# Shaping a minibinder for a Pseudomonas DUF2513 protein

The target is a DUF2513 domain-containing protein from Pseudomonas.

Target sequence: MRRNKDIALQLLNILAEEPGGFAIQRYELRQEFVNSALSSGLGISDLRRVADYHLHILETAGFVKLTKDEEIKGWSQSDYFQMTWAGHDYLECNSPGYIPEK

Starting minibinder: SSAASQRVVADALGFLPSARKLLKQAREQLRREGRVPARAKRRLEVLVRGAEFDVEEAEREAEEEGEEAQEELRGQIAEVRLTLRDIERLIAA

This is the structural model for those sequences.
């Protein structure tokens, strides 16, 4: 699966809109993305796989922090994702209307 | 396959922790403010859309399992359905 920058930014946007910068559970975060992408023509299961891939890439890049629920073996759906400082920087620098300082 | 069925059921059960957290928050807001805020309703509606799909897929995949596995999976899915009803009642109020 290839990295899609627009999908990565969309997931970061969802996290950035969370009041207080609190973590969002995988199920809700992924479903926010899925609901926004229903017009893509991809099935819901495919969209979830796409979202999970990008969450993994964002985590390995240091843009989100993953907290695993170790008590639910094989059920990663209770994992939490939280925006990091680097994730905010990436989102801000790549947002429409970003104007670099003079 | 059994691995694919486990993933579909795991997706459906992943609804529960998120729904319980958001329901708790929404009920507290209802108690304090006399109504459920629009943001709380919107977040719950997002979960409902996912769970309706997940339940249908999990029940379809469970039909490919043996009787003992089917009964266990349906019990787990029933908890999801009860929580869905709680959400729908809260949003409609």
């Amino acid at each position: 699966m290839r990295r899609n920058k627009d999908i990565a930014l969309q997931l970061l946007n969802i996290l950035a809109e969370e009041p207080g910068g609190f973590a969002i559970q995988r199920y809700e975060l992924r479903q926010e993305f899925v609901n926004s992408a229903l017009s893509s023509g991809l099935g819901i299961s495919d969209l979830r796989r796409v979202a999970d891939y990008h969450l993994h890439i964002l985590e390995t890049a240091g843009f989100v922090k993953l907290t695993k629920d170790e008590e639910i073996k094989g059920w990663s759906q209770s994992d939490y994702f939280q925006m990091t400082w680097a994730g905010h920087d990436y989102l801000e620098c790549n947002s429409p209307g970003y104007i670099p300082e003079k | 396959s059994s691995a694919a069925s486990q993933r579909v059921v795991a997706d459906a059960l992943g609804f529960l922790p998120s729904a319980r957290k958001l329901l708790k928050q929404a009920r507290e807001q209802l108690r304090r403010e006399g109504r459920v805020p629009a943001r709380a309703k919107r977040r719950l509606e997002v979960l409902v859309r996912g769970a309706e799909f997940d339940v249908e897929e999990a029940e379809r995949e469970a039909e490919e399992e043996g009787e003992e596995a089917q009964e266990e999976l349906r019990g787990q899915i029933a908890e999801v359905r009860l929580t869905l009803r709680d959400i729908e009642r809260l949003i409609a109020a």

Every structure and outcome here is a computed prediction, and none has been checked in the lab.

## Helix 2 and the target's glutamates

The first candidate applies D11A+P17S+V46P to the starting design, our initial baseline. The binder's Asp11 forms a salt bridge with target Arg30 and a hydrogen bond with Gln77, its Pro17 grazes target Gln25 and Ser78, and its Val46 rests against target Gln31 and Glu32. The combination is predicted to be very harmful, and no reliable binding mode emerges. Proline may distort helix 2, though removing the aspartate's charge could matter too.

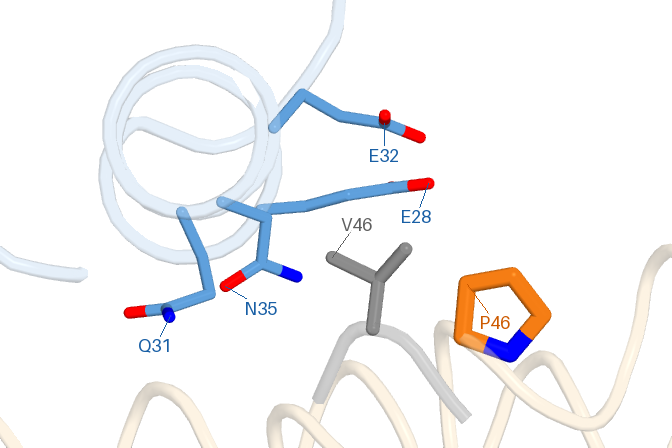
V46P overlaid on the baseline pose, with the old side chain in gray, the new one in orange, and target Glu28, Gln31, Glu32 and Asn35 in blue. The close-ups each come from a single predicted structure, whose polar contacts are dashed; some don't hold up in repeat predictions, and the text doesn't count them.

R43Q replaces a helix 2 arginine that pairs with target Glu18 and Glu28. This is predicted to destabilize the complex severely, leaving the binder's placement uncertain. Glutamine can form hydrogen bonds but is neutral, so these acidic residues probably need a positive partner.

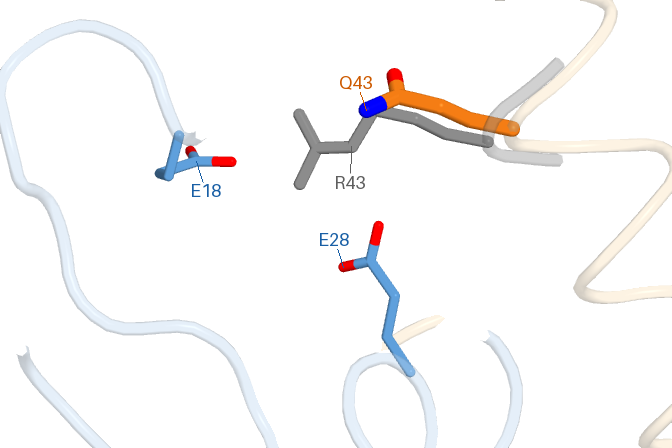
R43Q overlaid on the baseline pose beside target Glu18 and Glu28.

## Helix 3 and target Trp75

Q76I changes a helix 3 glutamine that only brushes target Trp75. The mutation is predicted to be helpful and joins the baseline. The binder's new Ile76 makes no consistent contact with the target, so the contacts do not explain the gain.

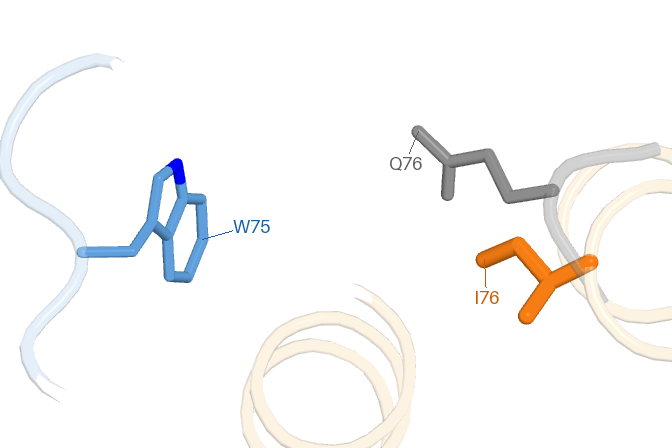
Q76I next to target Trp75.

## The face formed by helices 1 and 2

In G14R+R42V+F53V, binder Gly14 sits just within reach of target Tyr27 and Gln77, binder Arg42 pairs with target Glu32, and binder Phe53 leans on target Ile44 and Arg48. The predicted effect is strongly destabilizing, with no dependable pose. Crowding at position 14, a lost salt bridge and a smaller hydrophobic side chain are all plausible causes.

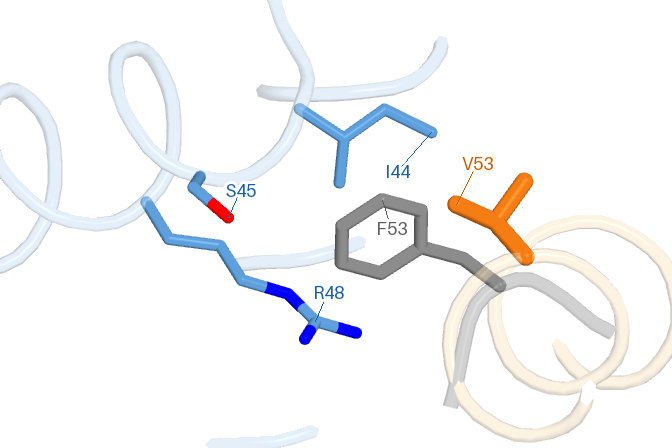
F53V overlaid on the baseline pose near target Ile44, Ser45 and Arg48.

A10E+R39L+D54H alters an alanine lying against target Trp75 and an arginine contacting target Glu18 and Pro19. It also replaces binder Asp54, which hydrogen-bonds to target Tyr27 and pairs with Arg48. Together these are predicted to do substantial harm, and the binder has no clear placement. Histidine is probably a poor substitute for the aspartate's negative charge, although its effect is not isolated.

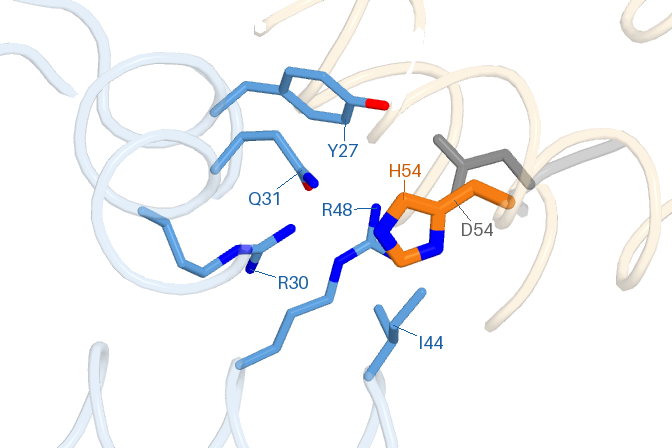
D54H overlaid on the baseline pose among target Tyr27, Arg30 and Arg48.

Next comes A10L+S18Y+R43Y+R49S. The binder's Ala10 touches target Trp75, its Ser18 hydrogen-bonds to target Gln25, its Arg43 bridges target Glu18 and Glu28, and its Arg49 lies against target Asn35. The complex is predicted to be much less stable, and its geometry is uncertain. Losing Arg43 may be enough, given R43Q, and tyrosine may also be too bulky for the serine's place.

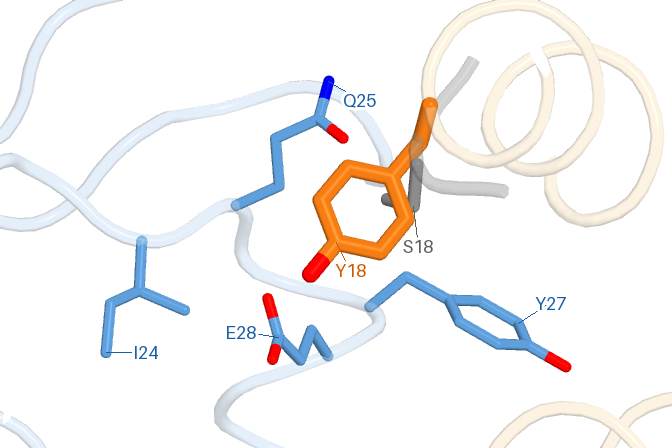
S18Y overlaid on the baseline pose near target Gln25, Tyr27 and Glu28.

F15M swaps out the helix 1 phenylalanine that rests on target Tyr27. On this baseline, it is predicted to be very harmful. Binder Met15 still touches the tyrosine, so no lost contact explains the result. A flexible chain may support the ring less well than phenylalanine does, at least with these neighbors.

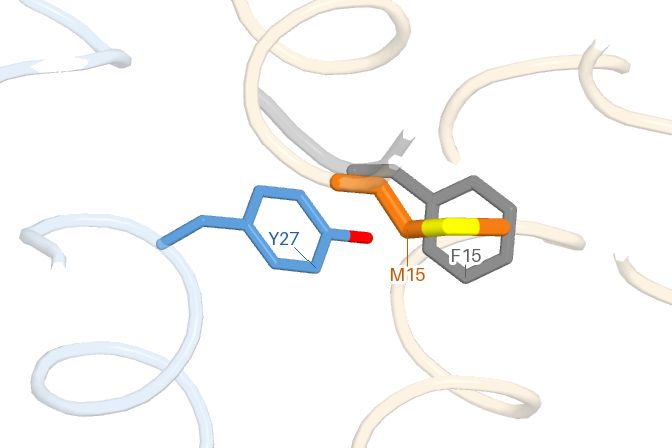
F15M beside target Tyr27.

Q6A+K21R+R39H+L47G spans both helices. Binder Gln6 has no regular partner, binder Lys21 skims target Ala23 and Tyr80, binder Arg39 meets target Glu18 and Pro19, and binder Leu47 nestles against target Tyr27 and Glu28. This set is predicted to destabilize the complex greatly and yields no trustworthy pose. Glycine is a reasonable suspect, since it removes the leucine's packing surface and tends to loosen helices.

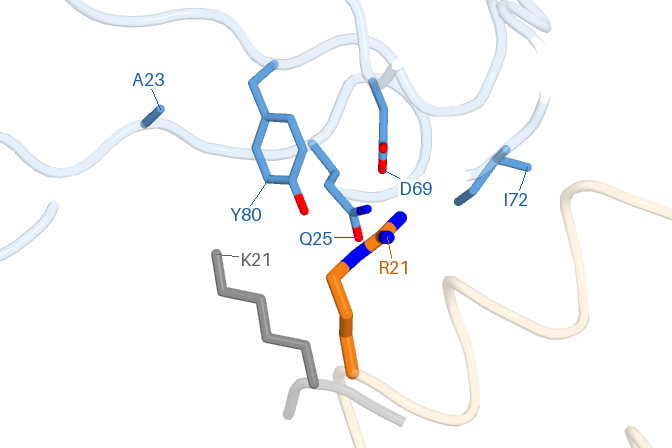
K21R overlaid on the baseline pose near target Ala23, Asp69 and Tyr80.

D11S+A51N+D54E reworks a polar network. Binder Asp11 engages target Arg30, Arg48 and Gln77, the backbone of binder Ala51 hydrogen-bonds to target Tyr27, and binder Asp54 links target Tyr27 and Arg48. The prediction is a large loss of stability, with no settled arrangement. The network may depend on both charge and spacing, and this candidate removes one acid, lengthens another and adds bulk nearby.

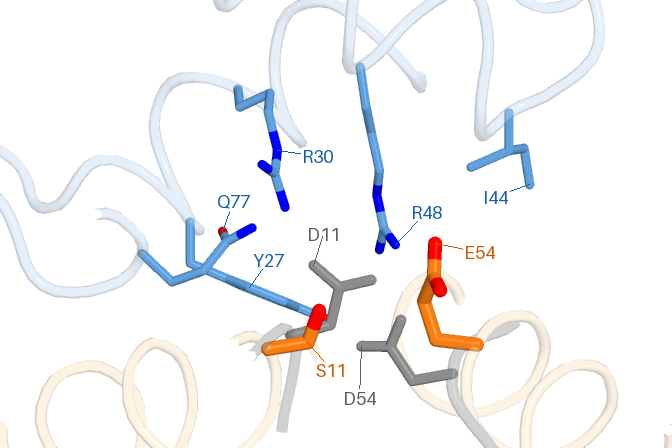
D11S+D54E overlaid on the baseline pose with target Tyr27, Arg30, Arg48 and Gln77.

L22K puts a positive charge on helix 1, where leucine makes glancing contact with target Glu28. It is predicted to be highly harmful. The binder shifts, and its Lys22 lies against target Ile72 instead of pairing with the glutamate. Binder Phe53 picks up target Gln31, but binder Asp11 loses its salt bridges to target Arg30 and Arg48, and binder Leu13 leaves target Trp75. Those losses probably outweigh the new packing.

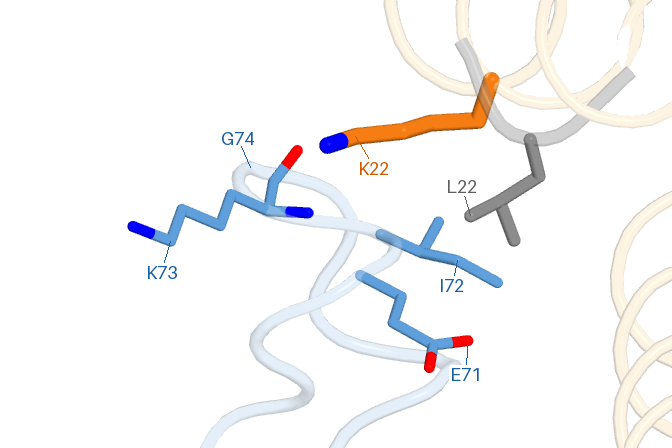
L22K near target Glu71, Ile72 and Lys73, with the baseline binder overlaid on the candidate's pose.

K21R+R43I+R49E+F53W changes the lysine near target Ala23 and Tyr80, the arginine bridging target Glu18 and Glu28, the arginine on target Asn35, and the phenylalanine on target Ile44 and Arg48. Severe destabilization is predicted, and the binder docks differently. Its Arg21 and Ile43 meet the target loop around Glu71, its Glu49 hydrogen-bonds to target Tyr27, and its Trp53 touches target Gln31, Val34, Ile44 and Arg48. These contacts apparently cannot replace the original arrangement, including the salt bridges from position 43.

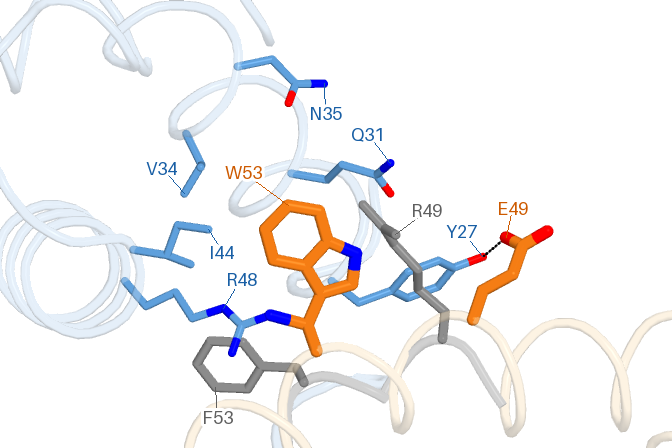
F53W+R49E near target Tyr27, Gln31, Ile44 and Arg48, with the baseline binder overlaid on the candidate's pose.

D11W+L47F+G50A enlarges the aspartate that engages target Arg30, Arg48 and Gln77, the leucine on target Tyr27 and Glu28, and the glycine whose backbone hydrogen-bonds to target Tyr27 and Arg48. The trio is predicted to be very harmful, with no convincing docking. Tryptophan cannot form the salt bridges, and helix 2 may approach the target too closely to accept extra bulk.

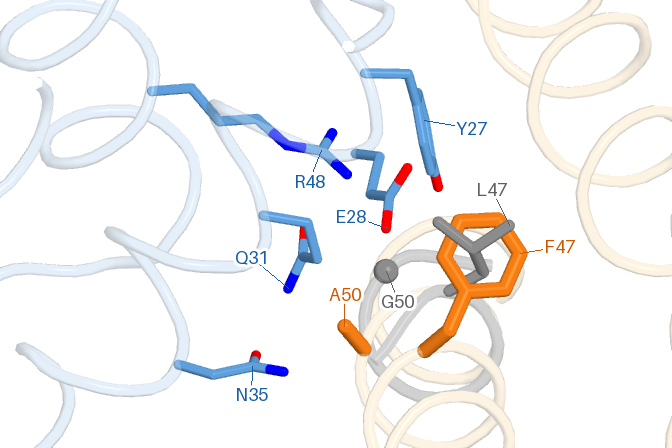
G50A+L47F overlaid on the baseline pose beside target Tyr27, Glu28, Gln31 and Arg48.

With A10I+F15Y+R39Q+F53L, the affected contacts are binder Ala10 on target Trp75, binder Phe15 on target Tyr27, binder Arg39 on target Glu18 and Pro19, and binder Phe53 on target Ile44 and Arg48. Predicted stability falls sharply, and the pose is too uncertain to read. Reshaping several packing residues at once may spoil the fit, but no single mutation can be blamed.

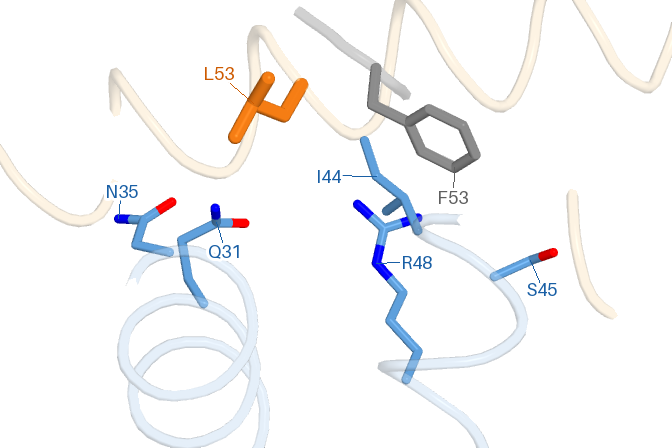
F53L among target Gln31, Asn35, Ile44 and Arg48.

## Helix 1 and the target's loops

The baseline is still the starting design plus Q76I when Q6R+D11E+G14S+F15M is tried. Binder Gln6 lacks a steady partner, binder Asp11 engages target Arg30, Arg48 and Gln77, binder Gly14 grazes target Tyr27 and Gln77, and binder Phe15 rests on target Tyr27. The combination is predicted to stabilize the complex, and all four mutations enter the baseline.

The binder's Arg6 now lies against target Trp75, its Glu11 keeps the salt bridges, its Ser14 backbone hydrogen-bonds to target Gln25, and its Met15 stays on target Tyr27. Binder Leu13 also gains target Ile72 and Lys73, while binder Pro17 settles against target Gln25. Since F15M alone is predicted to be very harmful, the broader contact along helix 1 may offset its cost or give methionine a more suitable setting.

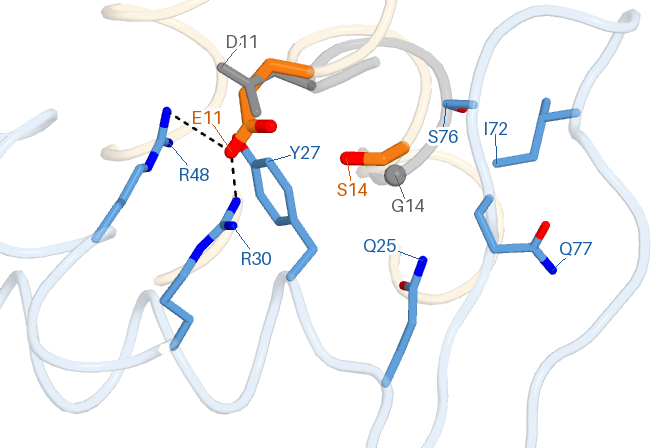
D11E+G14S with target Gln25, Tyr27, Arg30, Arg48 and Ser76.

## Along the target's helices

L22H+R39N+R49F replaces the leucine skimming target Glu28, the arginine now bonded to target Glu18 and the Glu17 backbone, and the arginine on target Asn35. This candidate is predicted to be helpful and becomes the baseline. Binder His22 touches and hydrogen-bonds to target Glu28, binder Phe49 spreads across target Asn35, Leu38 and Ile44, and binder Asn39 has no lasting contact. The added hydrogen bond and hydrophobic packing may together outweigh the lost salt bridge.

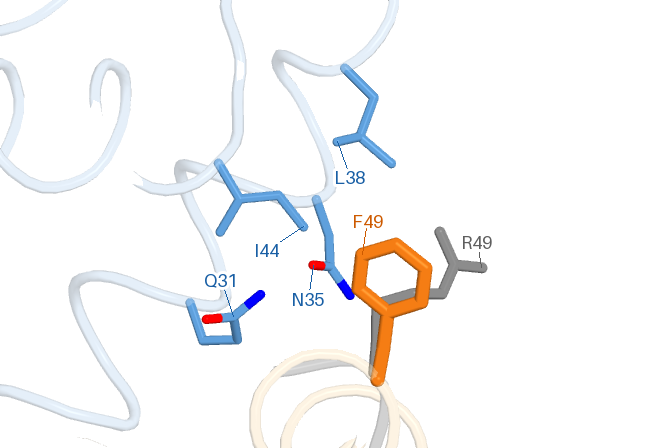
R49F beside target Gln31, Asn35, Leu38 and Ile44.

A51V enlarges the helix 2 alanine whose backbone hydrogen-bonds to target Tyr27. The mutation is predicted to destabilize the complex greatly. Valine keeps that bond and adds packing on the tyrosine, and binder Val46 gains target Asn35. However, binder Ala10, Glu11 and Leu13 lose their packing against target Ser76, Arg48 and Ile72, respectively. The branched side chain may act as a wedge that loosens helix 1's fit.

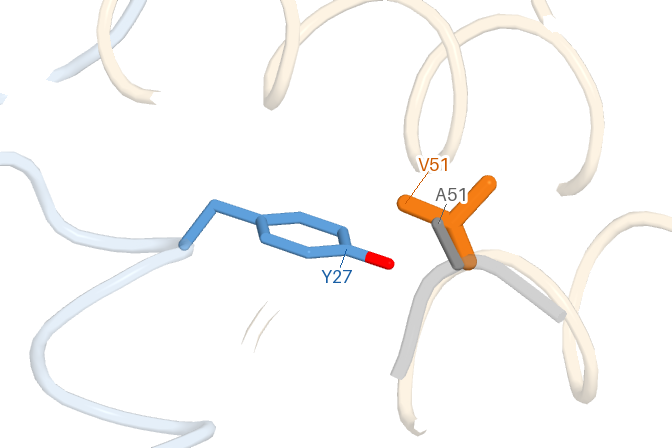
A51V next to target Tyr27.

V46T introduces a hydroxyl where the binder's valine meets target Gln31 and Glu32. It is predicted to be harmless but no real improvement, so the baseline keeps valine. Threonine preserves the packing and adds a hydrogen bond to target Asn35. Its similar shape probably maintains the fit, while the new bond may only repay the cost of displacing water.

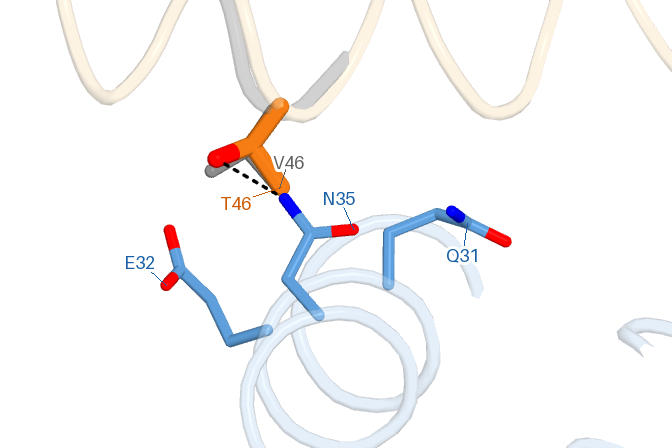
V46T with target Gln31, Glu32 and Asn35.

P17A+S18A+F53Q changes a proline resting on target Gln25 and Ile72, a serine that hydrogen-bonds to target Gln25 and touches Glu28, and the phenylalanine on target Ile44. The predicted harm is large, and no pose is reliable. Losing the serine's hydroxyl, the packing from either ring, or all of these could be responsible.

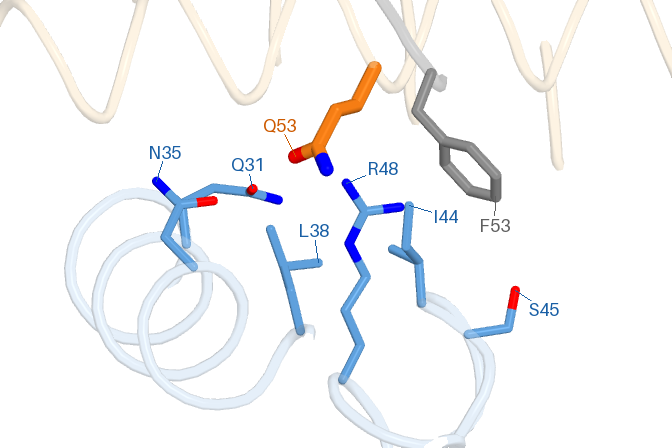
F53Q near target Asn35, Leu38, Ile44 and Arg48.

## What this target wants from a binder

The best design carries Q6R+D11E+G14S+F15M+L22H+R39N+R49F+Q76I. It is predicted to form a much more stable complex than the starting design, and its interface is modelled with confidence.

Final sequence: SSAASRRVVAEALSMLPSARKHLKQAREQLRREGRVPANAKRRLEVLVFGAEFDVEEAEREAEEEGEEAQEELRGIIAEVRLTLRDIERLIAA

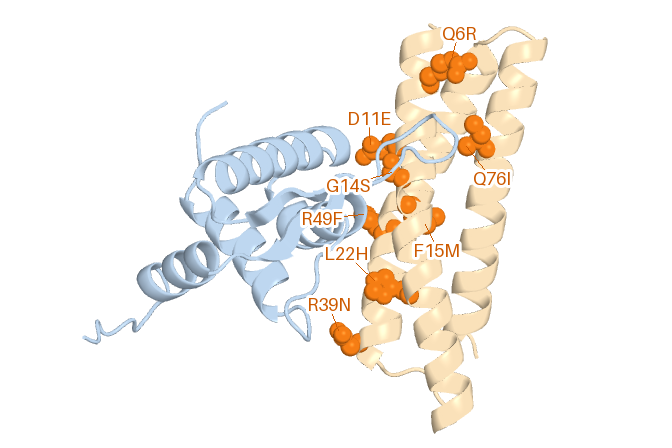
The whole final complex, with the target in pale blue, the binder in pale orange and side chains that differ from the start as orange spheres.

The predictions favor matching the target's charged patches. Binder Arg43, facing target Glu18 and Glu28, has the clearest support because it is tested alone. Binder Arg42 pairs with target Glu32, while acids at binder positions 11 and 54 meet the patch formed by target Arg30 and Arg48. The salt bridge from binder position 39 appears dispensable, at least alongside L22H+R49F.

They also favor broad packing with well-placed hydrogen bonds. Binder Phe49 and Phe53 cover the area around target Ile44, and valine or threonine suits binder position 46. Target Trp75 is surrounded by binder Arg6, Val9, Ala10 and Leu13, joined in the final model by helix 3 residues including Ile76. The binder's small Ser14 and Ser18 bond to target Gln25, and its His22 to target Glu28.

Around target Tyr27, the favored binder packs with Leu47 and Met15 and stays small at Gly50 and Ala51, though the methionine is supported only alongside its companion helix 1 mutations. The predictions argue against removing the charge at binder position 43, placing lysine at 22 or enlarging 51 to valine. In those last two cases, a new local contact comes at the expense of contacts elsewhere on helix 1.